# Nanobody variants against a helical surface of BLOC-1 subunit 1

The nanobody covered two helical stretches of its target, biogenesis of lysosome-related organelles complex 1 (BLOC-1) subunit 1 from Cordycipitaceae. This surface mixed polar side chains with aromatic rings and leucines. All complexes described here were modelled, so structures and binding outcomes alike are predictions, not measurements.

Target sequence: MSGKVPPERMAELRRGSKLRQRLQEEIEDATQSVHSTEDNIRYHYQQLSYIQAYEVDPVKRHRDMAYWQSNINQLQAQMTTLQHRLSVAVQDLRDFEEATAEISERAGRDEQT

Starting nanobody: QWQLVESGGGLVQAGGSLRLSCTASGFTLFLYGVGWYRQTAGNEREWVAFIDLRGNTKYADSVKGRFTISRDNAKNTVYLQMNSLKPEDTAVYYCAAVPNNNPDRPIYWGQGTPVTVSS

In silico complex, binder last:
Amino acid sequence: MSGKVPPERMAELRRGSKLRQRLQEEIEDATQSVHSTEDNIRYHYQQLSYIQAYEVDPVKRHRDMAYWQSNINQLQAQMTTLQHRLSVAVQDLRDFEEATAEISERAGRDEQT
Amino acid sequence: QWQLVESGGGLVQAGGSLRLSCTASGFTLFLYGVGWYRQTAGNEREWVAFIDLRGNTKYADSVKGRFTISRDNAKNTVYLQMNSLKPEDTAVYYCAAVPNNNPDRPIYWGQGTPVTVSS
Repeated sequence: MSGKVPPERMAELRRGSKLRQRLQEEIEDATQSVHSTEDNIRYHYQQLSYIQAYEVDPVKRHRDMAYWQSNINQLQAQMTTLQHRLSVAVQDLRDFEEATAEISERAGRDEQT
Repeated sequence: QWQLVESGGGLVQAGGSLRLSCTASGFTLFLYGVGWYRQTAGNEREWVAFIDLRGNTKYADSVKGRFTISRDNAKNTVYLQMNSLKPEDTAVYYCAAVPNNNPDRPIYWGQGTPVTVSS
């Protein structure tokens, strides 16, 4: 099959294959990063709960709770960015797949006419 | 995209020193614990040093007193200062982010930097 494809069309197919692979890798990386961030947020809430339950010095309790809460806030902002990045990468892959299907349909129609 | 990049490895004589760096891009490294690990050919990756979110450090017995882990928040970087190097310290060194403050369960790895200590 590839031996009958014009060189320009083969270059397009290779570029499209590299783009698809890049998008798939971006989705996997973002998914892993979301899971890592979820685990880290869970750990931070556990630490906050320990301070709340067991730290009896009110100055230390306030300082340590503020520390863990500030980290949680940063992790939650990071999660929002990651989830947006993942959503964009998933939509880009869907858009790529739709465009590839449209190109194949148009090429088949043009050959019939 | 999240990346951890190790650097500073190379060839050094026994008794010498190297400083390894682990720099994160795409995320804030200091919201995680950070571990250094090393691997020789044909062996499992072994834990070397760990720094937690509060700056507390822990070391493998084989490197205590010779290696120091530290961090620079402004550079999003963790360092491993290796002094009094021995030939048995020869390995590929990796850093890892550790979200549950458990160095036995690193989740995000760098690509590694090779260190060779010649006698």

Residues are numbered sequentially along each chain, not by an antibody scheme. In the starting model, L31 and Y32 of the binder's CDR1 loop bridged the two stretches, reaching target N40 on one and the region from N71 to Q78 on the other. CDR2 lay against target Y67 and W68, with binder R54 forming a salt bridge to target D64. CDR3 covered target Q32, D39, N40 and Y43, and the binder's framework added contacts through Q1 and W2. Every replacement was made in the binder, and each candidate was built from and compared with the current lead, initially the starting design.

(1) Y32D in CDR1 and L53H in CDR2 together reduced predicted binding sharply. Y32 had rested on target N40 and hydrogen-bonded to Q78, while L53 lay against target W68 and bonded to Y67 through its backbone. The candidate could not be placed reliably. More polar side chains may have suited these packing sites poorly, but their effects could not be separated.

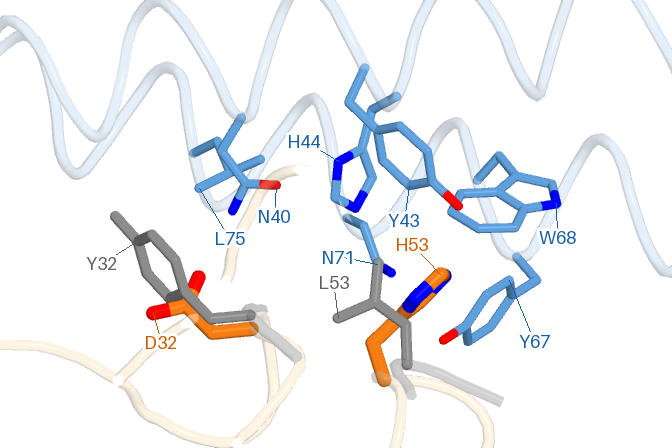
Y32D and L53H are overlaid on the earlier pose near target N40, Y67 and W68, with old side chains gray, new ones orange and target residues blue. Here and below, any dashes link polar atoms that lie close in one sampled model; some don't hold up in repeat predictions, and the text doesn't count them.

(2) L31T in CDR1 scored below the starting design. Leucine had nestled against target N71, Q74 and L75, with its backbone hydrogen-bonded to N40. The threonine variant gave no dependable pose, and its shorter, more polar side chain probably filled that space less well.

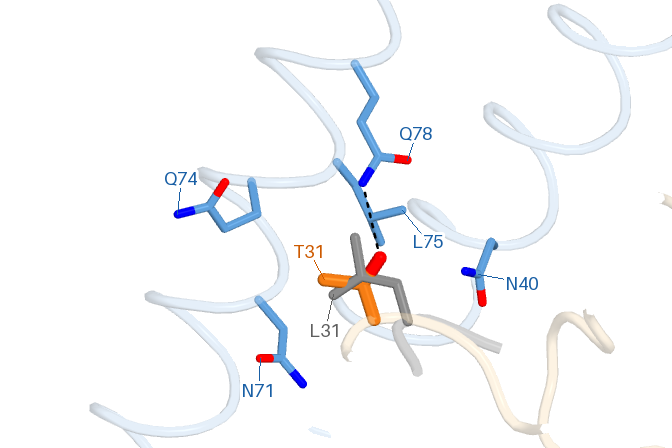
L31T is shown with target N40, N71, Q74 and L75.

(3) With P99V in CDR3, the modelled interface improved, and this candidate became the current lead. Valine sat against target D39 and N40 as proline had, and binder W2 gained a contact with target S36. Since position 99 kept the same partners, the benefit may have come from a subtly better fit or from releasing proline's constraint on the loop.

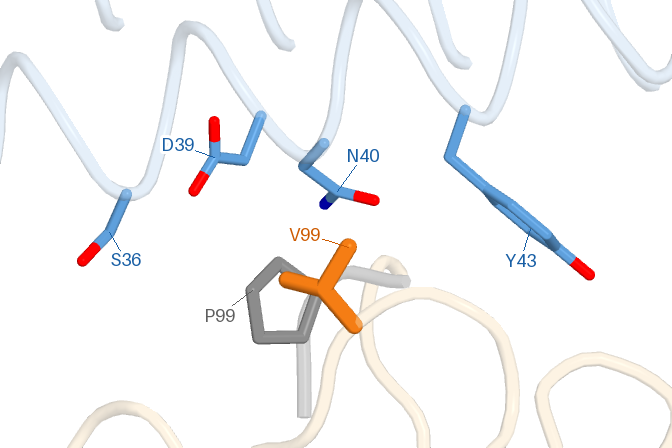
P99V is shown with target S36, D39, N40 and Y43.

(4) L53Y in CDR2 produced a large predicted loss. Leucine had provided packing against target W68 and a backbone hydrogen bond to Y67, whereas the tyrosine's position was uncertain. A larger, rigid ring may have been hard to accommodate beside these two aromatic residues.

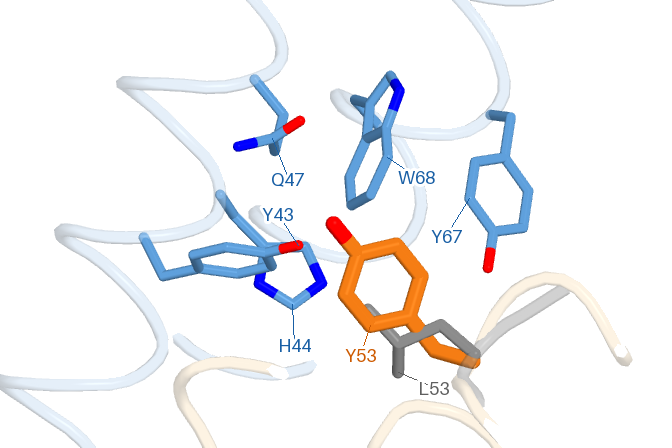
L53Y is overlaid on the earlier pose near target H44, Y67 and W68.

(5) The L31Q candidate scored far below the current lead. No reliable arrangement replaced leucine's contacts with target N71, Q74 and L75. Glutamine has ample reach, so the loss suggested that the site favored leucine's nonpolar, branched shape despite the neighboring target amides.

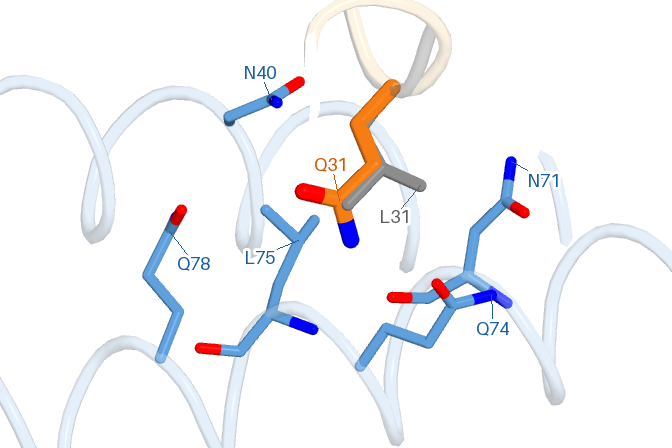
L31Q is overlaid on the earlier pose near target N71, Q74 and L75.

(6) Combining Y32I in CDR1 with N100G in CDR3 greatly reduced predicted binding. In the current lead, Y32 leaned on target N40 and N100 on target Y43, but the new residues could not be located with confidence. Isoleucine removed an aromatic ring and its hydroxyl, while glycine removed a side chain and may have loosened the loop. Either could have been responsible.

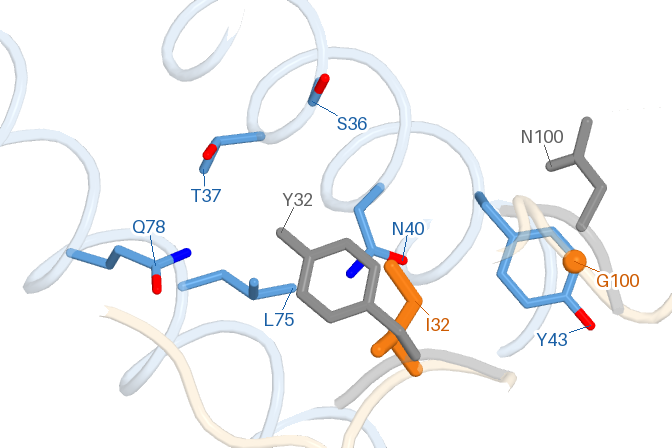
Y32I and N100G are overlaid on the earlier pose near target N40, Y43 and Q78.

(7) V99T left predicted binding essentially unchanged, and valine was retained. Unlike valine, which touched target D39 and N40, threonine made no persistent contact. The hydrogen bond from binder N101 to target Y43 and the packing of binder Y108 against target Q32 also disappeared. These losses did not explain the neutral outcome, although threonine's similar size and branching may have preserved the loop's shape.

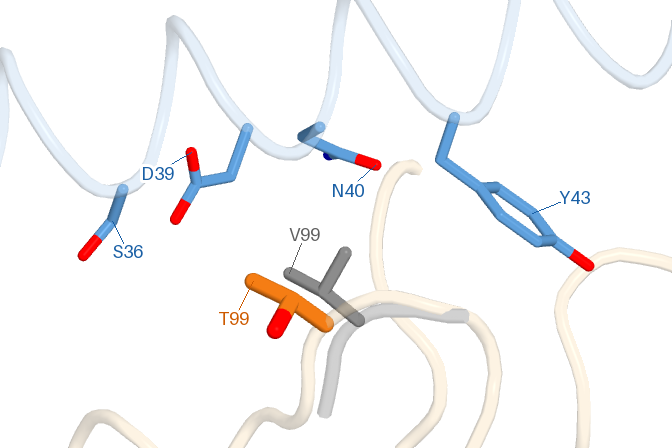
V99T is shown with target D39, N40 and Y43.

(8) With V99W, the modelled interface deteriorated markedly. Tryptophan kept the contact with target D39 but not with N40, and binder W2 lost target S36. Binder Y108 gained packing against S36 and a hydrogen bond to the backbone of target Q32, which did not compensate. The bulky indole probably forced a less favorable seating of CDR3.

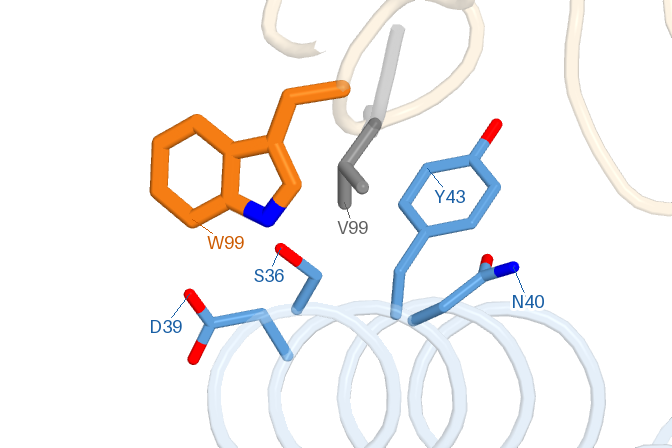
V99W is shown with target S36, D39 and N40.

(9) Y32F underperformed by a wide margin in silico. Tyrosine had rested against target N40, and the phenylalanine variant had no well-defined pose. Only the hydroxyl was removed, which pointed to a polar role for this group. Y32 had hydrogen-bonded to target Q78 in the starting model, but that bond was not evident in the current lead, so the explanation remained tentative.

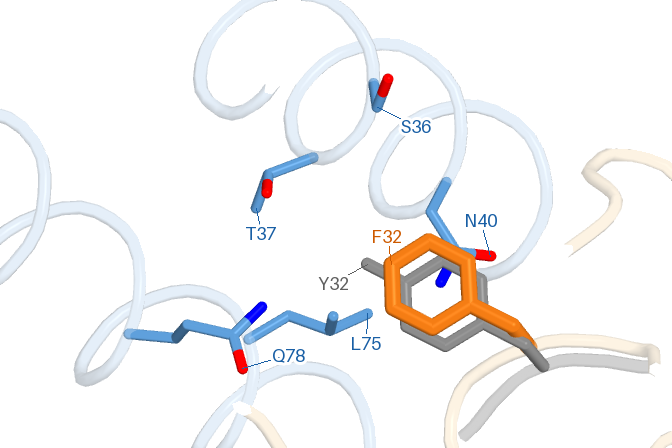
Y32F is shown with target T37, N40 and Q78.

(10) Two CDR1 replacements, F27Y and Y32V, gave a large predicted loss. Position 27 only grazed target Q78 with either ring, while valine at 32 kept just a marginal contact with target N40. Binder F30 gained packing against target Q74, and binder Y108 lost target Q32. Shortening residue 32 seemed the likelier cause, although neither replacement was tested alone.

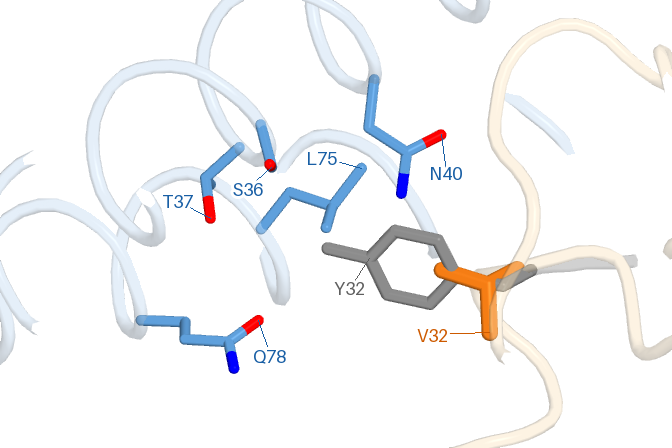
Y32V is shown with target N40, L75 and Q78.

(11) Predicted binding fell steeply with L31S. The candidate had no trustworthy placement, and serine offered little to replace leucine's packing against target N71, Q74 and L75. Together with threonine and glutamine, it suggested that polar side chains of various lengths were poor substitutes here.

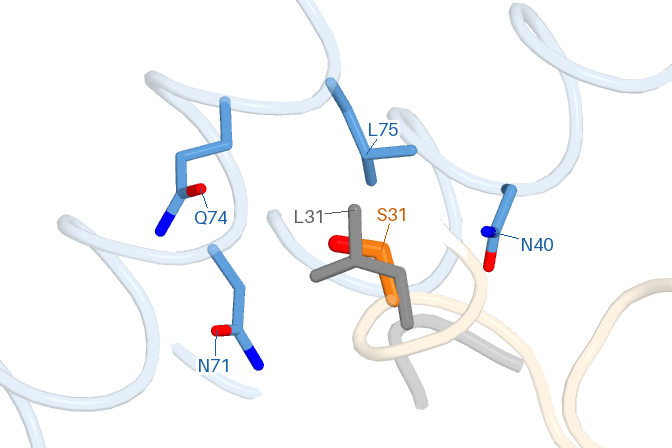
L31S is shown with target N40, N71, Q74 and L75.

(12) The candidate carrying L31F and V99Y scored far below the current lead. Leucine had fitted against target N71, Q74 and L75, and valine against D39 and N40, but the model did not settle on a position for either new ring. Crowding was plausible at both sites, so the loss could not be assigned to L31F alone.

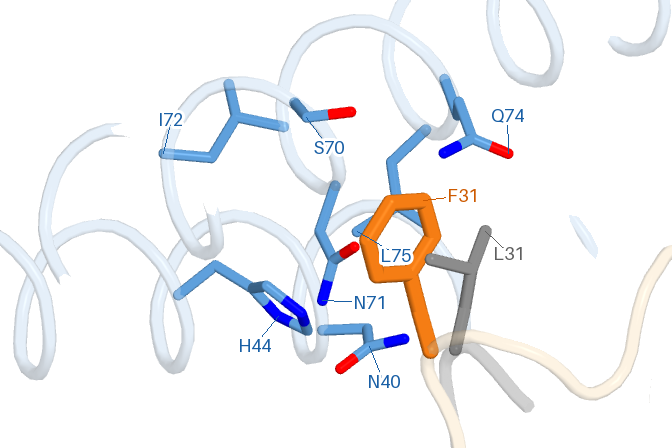
L31F is overlaid on the earlier pose near target N40, N71, Q74 and L75.

(13) I107V in CDR3 yielded a predicted gain and joined P99V in the current lead. Valine kept isoleucine's packing against target S36 but not its backbone hydrogen bond to Q32. Binder W2, V99 and Y108 also lost their contacts with target S36, D39 and Q32, respectively. The contacts did not account for the gain, though a smaller side chain may have sat more easily against the helix.

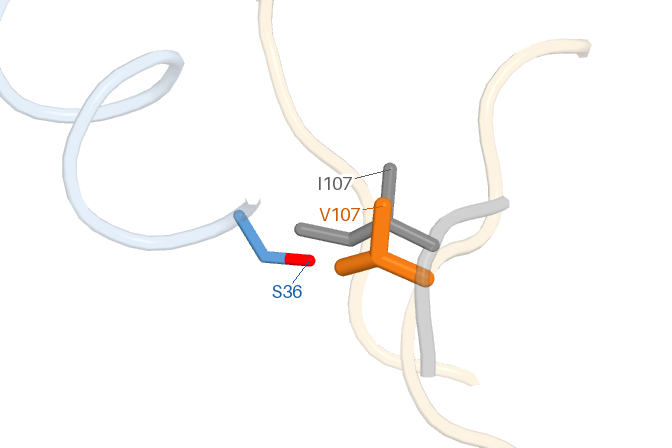
I107V is shown with target S36.

(14) Pairing Y32V with V107K strongly reduced predicted binding. Y32 had contacted target N40 and V107 target S36, and no credible pose emerged after the change. Every earlier candidate lacking Y32 had fared poorly, so its removal may have been sufficient. Whether the long, charged lysine added a penalty was unresolved.

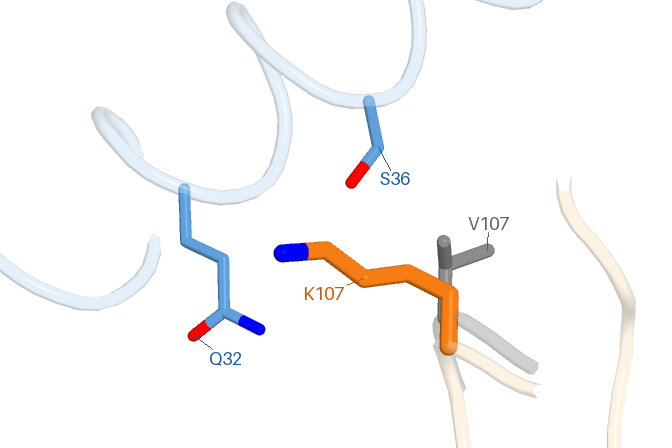
V107K is overlaid on the earlier pose near target Q32 and S36.

(15) V99Y, this time on its own, substantially underperformed the current lead in silico. Valine had touched target N40, whereas tyrosine lay against S36 and D39 instead. As with tryptophan, a large ring gave up the N40 contact, supporting the inference that this position suited a compact residue.

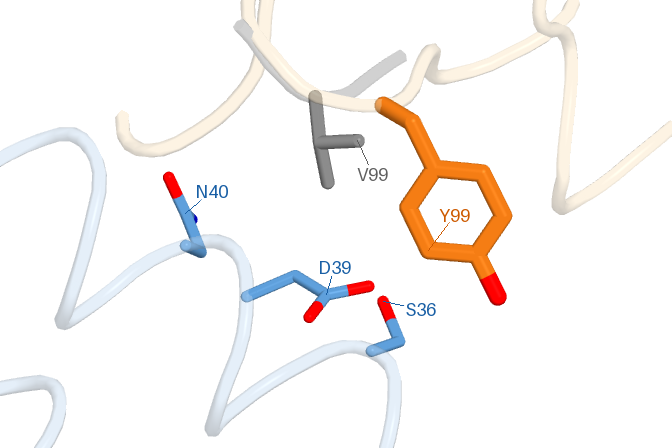
V99Y is shown with target S36, D39 and N40.

(16) F30R in CDR1 and V107S in CDR3 improved the modelled interface, and both were carried forward. F30 had made no lasting contact, whereas arginine hydrogen-bonded to target N71 and Q74. Serine exchanged valine's packing against target S36 for a hydrogen bond. Binder W2 regained target S36 but lost L82, and binder Y108 regained target Q32. Binder L31 no longer touched target Q74, and binder L53 lost its backbone bond to target Y67. Both replacements matched polar side chains to polar partners, a plausible source of the gain, but their individual shares were unknown.

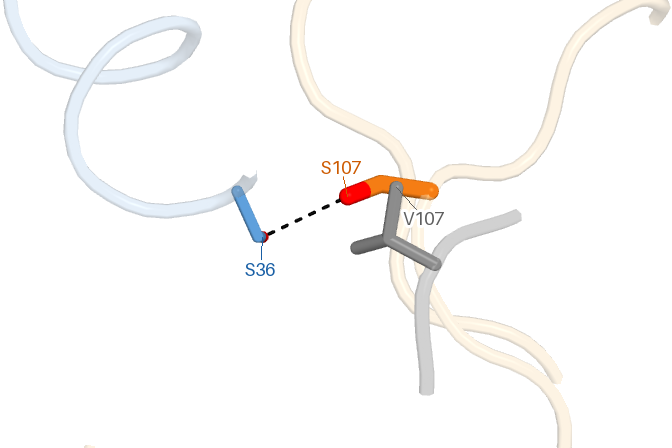
V107S is shown with target S36.

Candidate 16 was the best design overall, differing from the start by F30R, P99V and I107S. Its predicted binding was far better than that of the starting design, and its interface was modelled with moderate confidence.

Final nanobody: QWQLVESGGGLVQAGGSLRLSCTASGFTLRLYGVGWYRQTAGNEREWVAFIDLRGNTKYADSVKGRFTISRDNAKNTVYLQMNSLKPEDTAVYYCAAVVNNNPDRPSYWGQGTPVTVSS

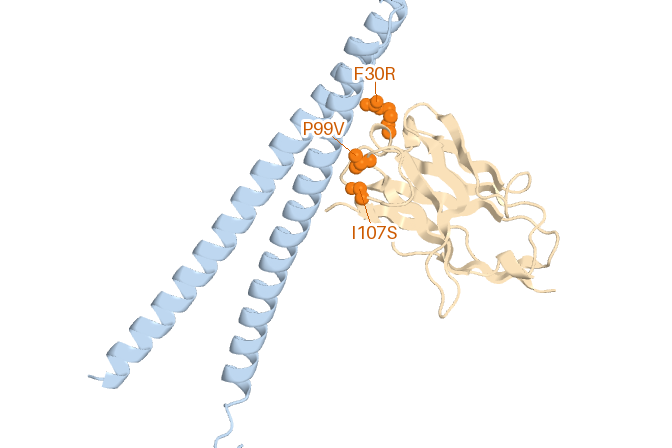
The final complex is shown with the target pale blue, the binder pale orange and the side chains that differ from the start as orange spheres.

Overall, the predictions favored a binder anchored by CDR1, with leucine at 31 against target N71 and L75, and tyrosine at 32, hydroxyl included, against target N40. In CDR2, they preferred leucine to tyrosine at 53 beside target W68. Binder R54 kept its salt bridge to target D64, but its importance was not tested. In CDR3, they favored compact valine at 99 against target D39, N40 and Y43, with threonine tolerated. Arginine at 30 and a small serine at 107 were favored as a pair, supplying hydrogen bonds to target N71, Q74 and S36. The models argued against polar replacements at 31, removal of the tyrosine at 32, and bulky aromatic rings at 53 or 99.